The target was a universal stress protein from an Anaerolineae bacterium.

Target sequence: MDVILCATGNGAQSRTVQSTAVETALQRQARLVFVHVVDLQQLGELDESLVPAARAELAWLGEAILRLAQDRARRQGVQTTSAILYGDVREALEGYMRAHPVTLLMMGAATSEEITGFARHVQDELGVAVEFVAA

Starting minibinder: SKKEIQKEALEILKEFLKLVREKVEKGEISEEKFLKLVDEIIPLLKEVIKNGDEDGALEGIKKYFKEVFEELN

Predicted complex (target, then binder):
Amino acid sequence: MDVILCATGNGAQSRTVQSTAVETALQRQARLVFVHVVDLQQLGELDESLVPAARAELAWLGEAILRLAQDRARRQGVQTTSAILYGDVREALEGYMRAHPVTLLMMGAATSEEITGFARHVQDELGVAVEFVAA
Amino acid sequence: SKKEIQKEALEILKEFLKLVREKVEKGEISEEKFLKLVDEIIPLLKEVIKNGDEDGALEGIKKYFKEVFEELN
């Protein structure tokens, strides 16, 4: 059975990725997993003593985002699961895909060579197809 | 201190998220509105983390939270 991993961000463009993932899951009769990565490096140089609190708040935000995504998918007849991951986005996604069966990774379109290289790495090393979704 | 300013900004973030998450989960604001509000506060938090209270960054995030609170209530 195919398993789609949908990288779910906190920006408005994430809704297009989510909608495409649901459509793809219906077309392929696949399982759909929404993941959200909490990456504190995006906040800048936070005092180390405040890291646990910041992580908790961003995780709580991520949980809300994932619940909304799952509710939308459920209303379209797609059963989903979700996970909060932590750390660098690429490392967290790869770690998940090494620990769990994934057929297709769906993520928002990126123009960086680092993201393109990551997609090639995932396809070559893990055998997971990667699809970028335009906003 | 910079640490104390960062802590205060995180407490503001906590209260902000409590408000907007409750509103969206109750259907009182749309998912689009929820995501927009979050998208607007994160850069303000980043500014406080980077600069502390320079250029009124902490007052900026406080003002934003107050405006959102008043709009949603």

All structures and effects on binding described here were computed, not measured.

## Variant 1: E31V

Glu31, on the binder's second helix, lay against target Leu68 and formed salt bridges with Arg72 and Arg75. Mutating it to valine decreased predicted affinity. Val31 kept the Leu68 contact but could not pair with either arginine. Binder Glu32 picked up Arg72, apparently without making up for the loss.

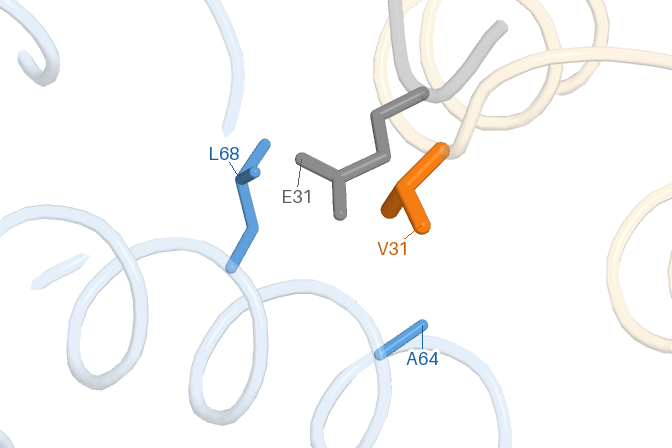
E31V near target Ala64 and Leu68, with the old binder overlaid on the new pose (old side chain gray, new one orange, target residues blue). Here and below, any dashes link polar atoms that lie close in one sampled model; the text follows the consensus of the predictions, so the two can differ.

## Variant 2: F34I

Isoleucine replaced Phe34, a helix 2 residue that rested on target Ala64 and Leu68. Predicted affinity decreased. Ile34 touched target Trp60 instead, and binder Glu31 traded Arg72 and Arg75 for Arg67. This suggested that the phenyl ring helped seat this part of the helix.

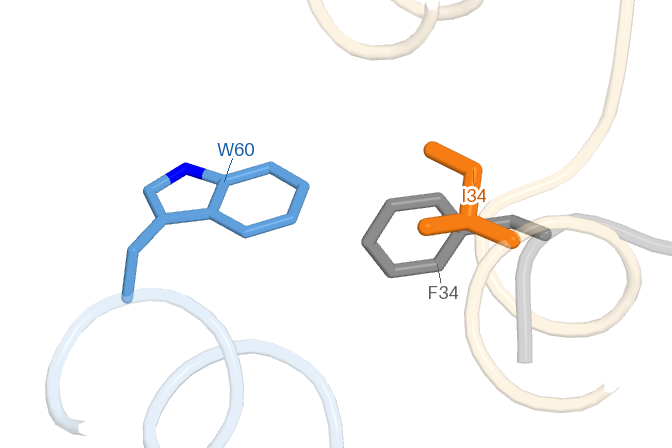
F34I and target Trp60, with the old binder superimposed on the new pose.

## Variant 3: L17M

Leu17 on helix 1, in contact with target Glu57, Trp60 and Leu61, became methionine. There was little change in predicted affinity, and leucine stayed. Met17 still reached Trp60 and Leu61 while binder Leu13 took over the Glu57 contact, so the coverage was probably equivalent.

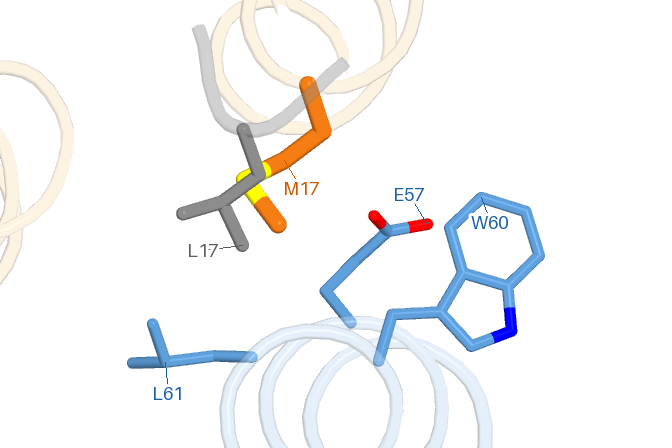
L17M beside target Glu57, Trp60 and Leu61.

## Variant 4: K18T

This mutation put threonine in place of helix 1 residue Lys18, which only grazed target Trp60. Predicted affinity held about steady. Thr18 was just as peripheral, and a salt bridge between binder Glu32 and target Arg15 disappeared at no evident cost.

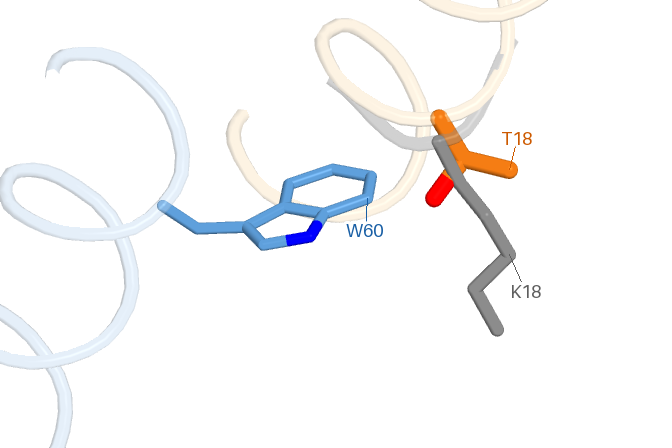
K18T next to target Trp60.

## Variant 5: Q6V

Gln6, early in helix 1, hydrogen-bonded to the backbone of target Glu45 and Asp47 and leaned on Leu46. With valine there, predicted affinity decreased. Val6 touched target Leu50, but its side chain had no way to form hydrogen bonds. Losing that hold on the target loop was the likely cause.

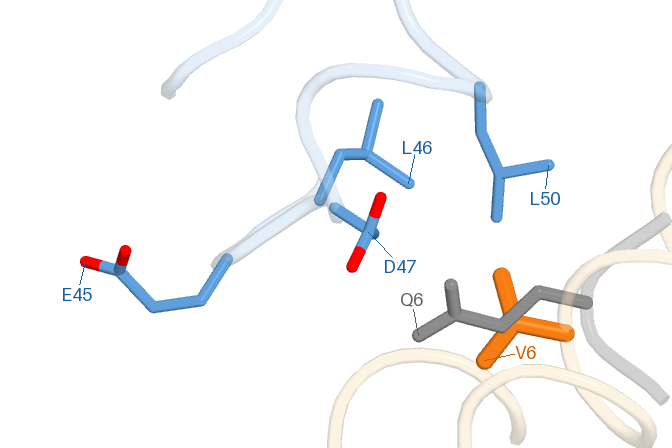
Q6V with target Glu45, Leu46, Asp47 and Leu50.

## Variant 6: L10T

One turn along helix 1, Leu10 sat against target Leu50 and Ala54. Changing it to threonine caused a large decrease in predicted affinity. Thr10 made no lasting contact with the target, and binder Lys3 lost its hydrogen bond to target Ser49. Threonine was presumably too short and polar for this hydrophobic patch.

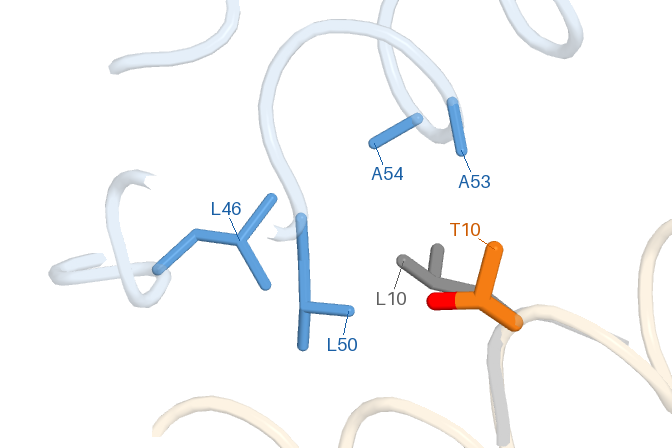
L10T among target Leu46, Leu50, Ala53 and Ala54.

## Variant 7: K18R

Binder Lys18, at the fringe of target Trp60, was mutated to arginine. The result was essentially unchanged predicted affinity. Arg18 hardly reached the tryptophan, and binder Glu32 again lost its bridge to target Arg15. Position 18 seemed to contribute little.

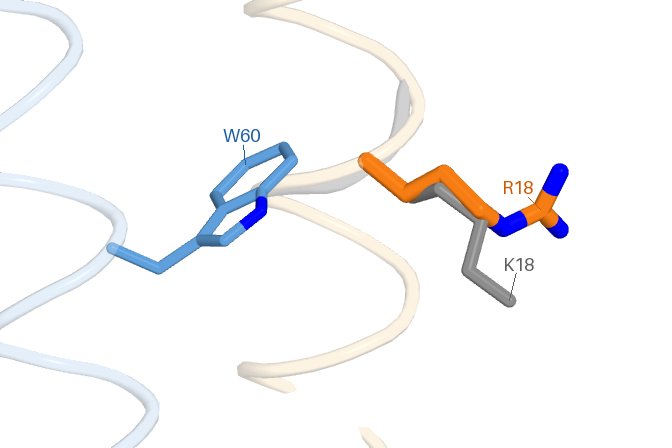
K18R alongside target Trp60.

## Variant 8: K7F

Lys7 on helix 1 lay against target Leu50 and was exchanged for phenylalanine. Predicted affinity stayed about level. Phe7 touched the same leucine and nothing new, so the ring apparently offered no more than the aliphatic part of lysine had.

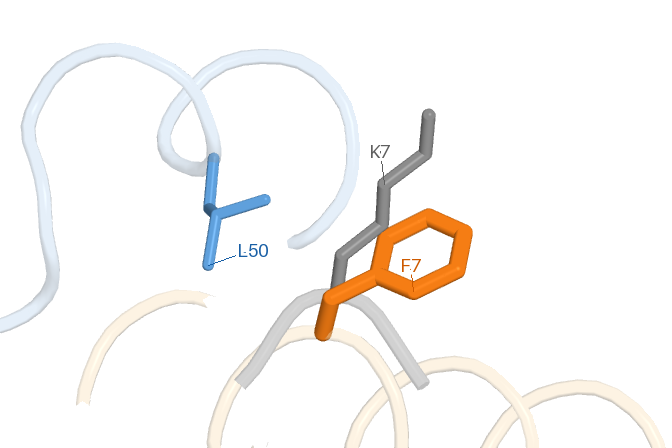
K7F beside target Leu50.

## Variant 9: F34Y

Tyrosine added a hydroxyl to binder Phe34, the ring contacting target Ala64 and Leu68. Predicted affinity decreased sharply. Tyr34 kept Ala64 but lost Leu68, and binder Glu31 again left Arg72 and Arg75 for Arg67. The hydroxyl probably fitted poorly on this nonpolar surface, disturbing the same salt bridges that isoleucine had.

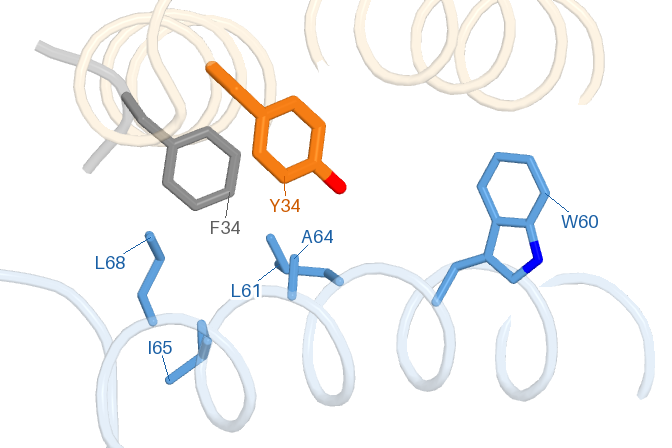
F34Y with target Trp60, Leu61, Ala64, Ile65 and Leu68.

## Variant 10: L35F

The starting sequence was still the best design so far, and its Leu35, on helix 2, touched only target Arg15. Phenylalanine at this position increased predicted affinity, and L35F was carried forward.

Phe35 reached target Gly11 and Ile65 as well as Arg15, and binder Asp39 also came against Gly11. The larger ring likely filled the space between the Gly11 loop and the helix bearing Ile65. That seemed to outweigh the loss of salt bridges from binder Glu31 to target Arg75 and from binder Glu32 to target Arg15.

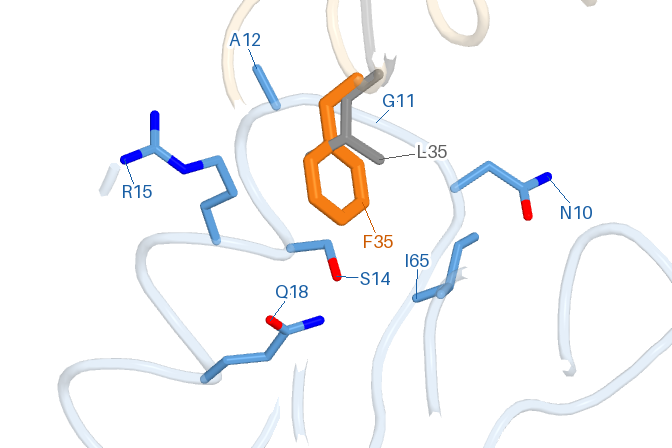
L35F among target Asn10, Gly11, Ala12, Arg15 and Ile65.

## Variant 11: K18R

Arginine was tried again at binder Lys18, which still only brushed target Trp60 in the L35F background. Predicted affinity barely moved, and the mutation was not kept. Arg18 did settle against Trp60 this time, but the contact seemed to be worth little.

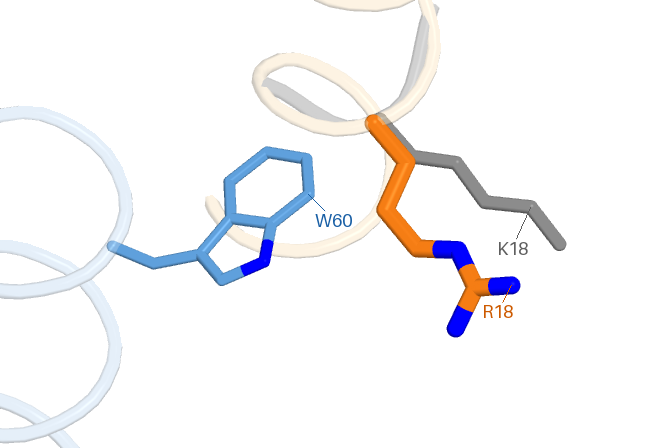
K18R and target Trp60 in the L35F background.

## Variant 12: E32D

Glu32 on helix 2, now scarcely in contact with target Arg15, was shortened to aspartate. This left predicted affinity about the same. Asp32 lay against Arg15 and formed a salt bridge with it, and binder Glu31 regained target Arg75. These ion pairs may have gained little over interacting with water.

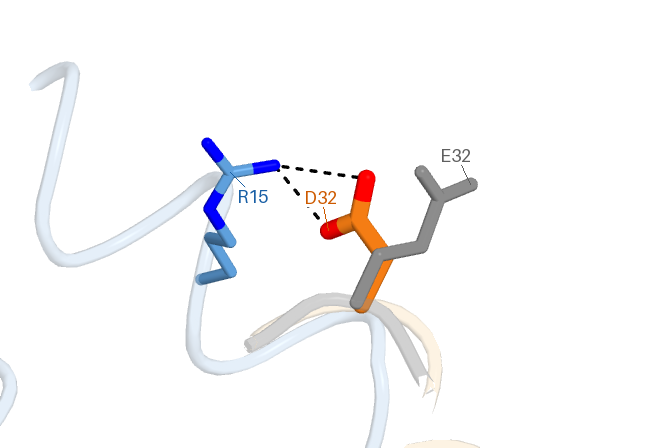
E32D next to target Arg15.

## Variant 13: K3Y

Near the binder's N-terminus, Lys3 touched target Asp47 and hydrogen-bonded to Ser49. Substituting tyrosine made no clear difference to predicted affinity. Tyr3 kept Asp47 and swapped the hydrogen bond for contact with target Leu50, plausibly an even trade.

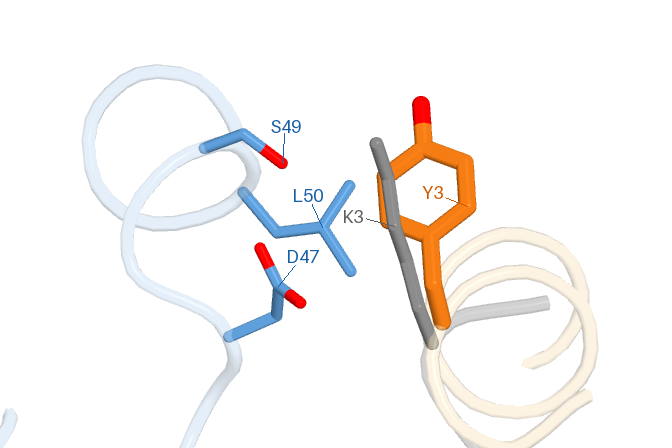
K3Y with target Asp47, Ser49 and Leu50.

## Variant 14: I49V

Ile49, late in helix 2, lay along the target loop from Leu43 to Leu46. When it was trimmed to valine, predicted affinity remained much as before. Val49 touched all the same residues, so the extra carbon of isoleucine appeared dispensable.

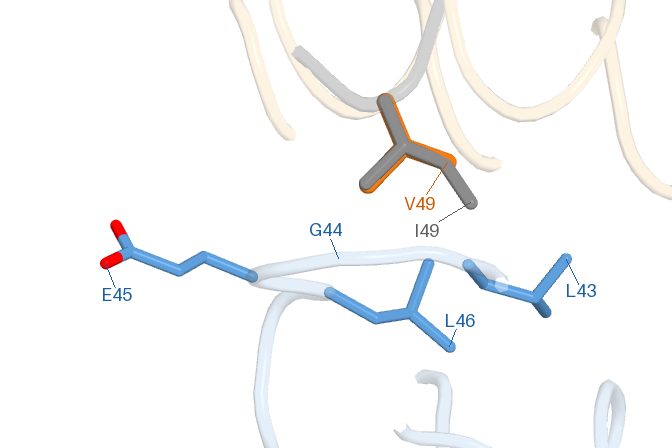
I49V along target Leu43, Gly44, Glu45 and Leu46.

## Variant 15: K46R

Lys46 on helix 2, which rested on target Leu43, became arginine. No appreciable change in predicted affinity followed. Arg46 kept that contact and added a hydrogen bond to the backbone of target Gln42, a gain perhaps offset by restraining a flexible side chain.

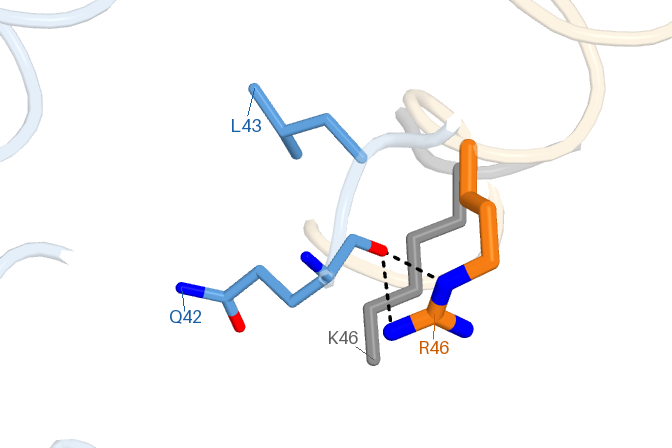
K46R near target Gln42 and Leu43.

## Variant 16: E31K

In the best design so far, still carrying only L35F, Glu31 touched target Leu68 and paired with Arg72. Reversing its charge with lysine produced a large decrease in predicted affinity. Lys31 retained Leu68, but lost the salt bridge and placed a positive charge near target Arg75. The bridge from binder Glu25 to target Arg67 also broke. Together with E31V, this pointed to a preference for an acid opposite these arginines.

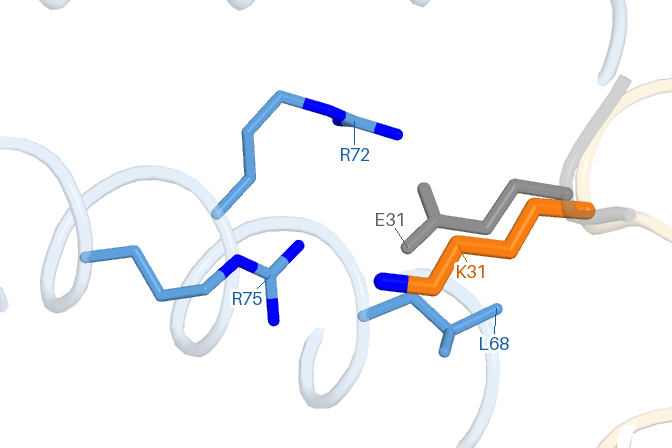
E31K with target Leu68, Arg72 and Arg75.

## Variant 17: R21D

Aspartate replaced Arg21 on helix 1, which lay on target Trp60 and Ala64, close to the positive charge of Arg67. Predicted affinity increased, and R21D joined L35F in the best design so far.

Asp21 formed a salt bridge with Arg67 and a hydrogen bond to Trp60. Binder Leu13 and Lys18 gained contacts with target Glu57 and Trp60, respectively, and binder Glu31 recovered Arg75. Turning a repulsion into an attraction was probably the main benefit.

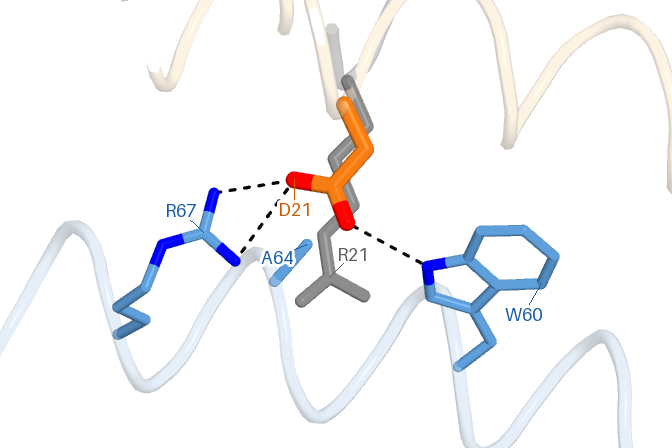
R21D beside target Trp60, Ala64 and Arg67.

## Variant 18: K3Y

Binder Lys3 still touched target Asp47 and hydrogen-bonded to Ser49 when tyrosine was retried in the double mutant. Predicted affinity was about unchanged, so lysine stayed. As before, Tyr3 contacted target Asp47 and Leu50, which seemed only to balance the lost hydrogen bond.

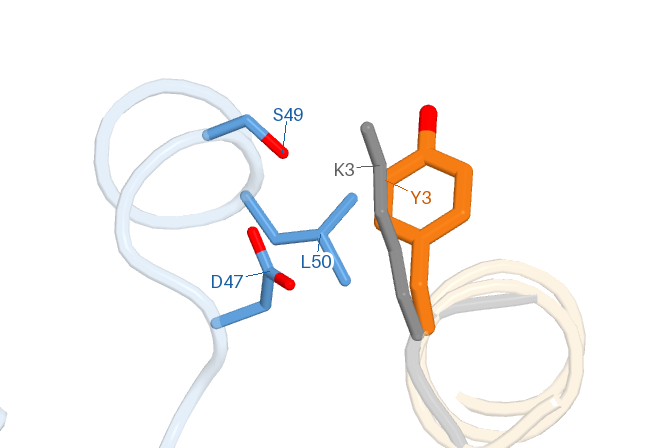
K3Y in the double mutant, with target Asp47, Ser49 and Leu50.

## The final design and what the target favored

The best design overall carried R21D and L35F. It showed a large increase in predicted affinity over the start, and its interface was modelled with confidence.

Final sequence: SKKEIQKEALEILKEFLKLVDEKVEKGEISEEKFFKLVDEIIPLLKEVIKNGDEDGALEGIKKYFKEVFEELN

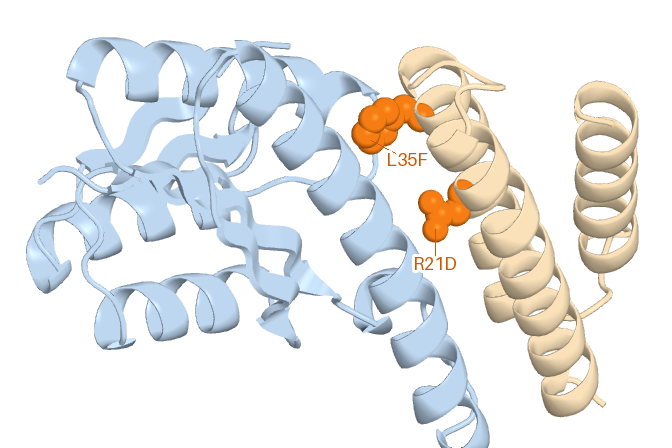
The final complex, with the target pale blue, the binder pale orange and the mutated side chains Asp21 and Phe35 as orange spheres.

The predictions favored acidic binder residues opposite the target's arginine cluster, with Asp21 facing Arg67 and Glu31 facing Arg72 and Arg75. Every variant that broke the Glu31 bridge to Arg72 decreased predicted affinity, whereas the Arg75 bridge came and went with little apparent effect.

They also favored sizeable nonpolar side chains on the binder: Leu10 on target Leu50 and Ala54, leucine or methionine at 17 on Trp60 and Leu61, Phe34 on Leu68, and Phe35 between Gly11, Arg15 and Ile65. At binder position 6, the preference was for glutamine, which could hydrogen-bond to the target's loop backbone.

Binder positions 3, 7, 18, 32, 46 and 49 tolerated the mutations tried, but added contacts there brought no clear predicted gain. The models argued against positive charge at 21 or 31, removing the acid at 31, a small polar residue at 10, giving up the hydrogen bonds at 6, and either shrinking or hydroxylating Phe34.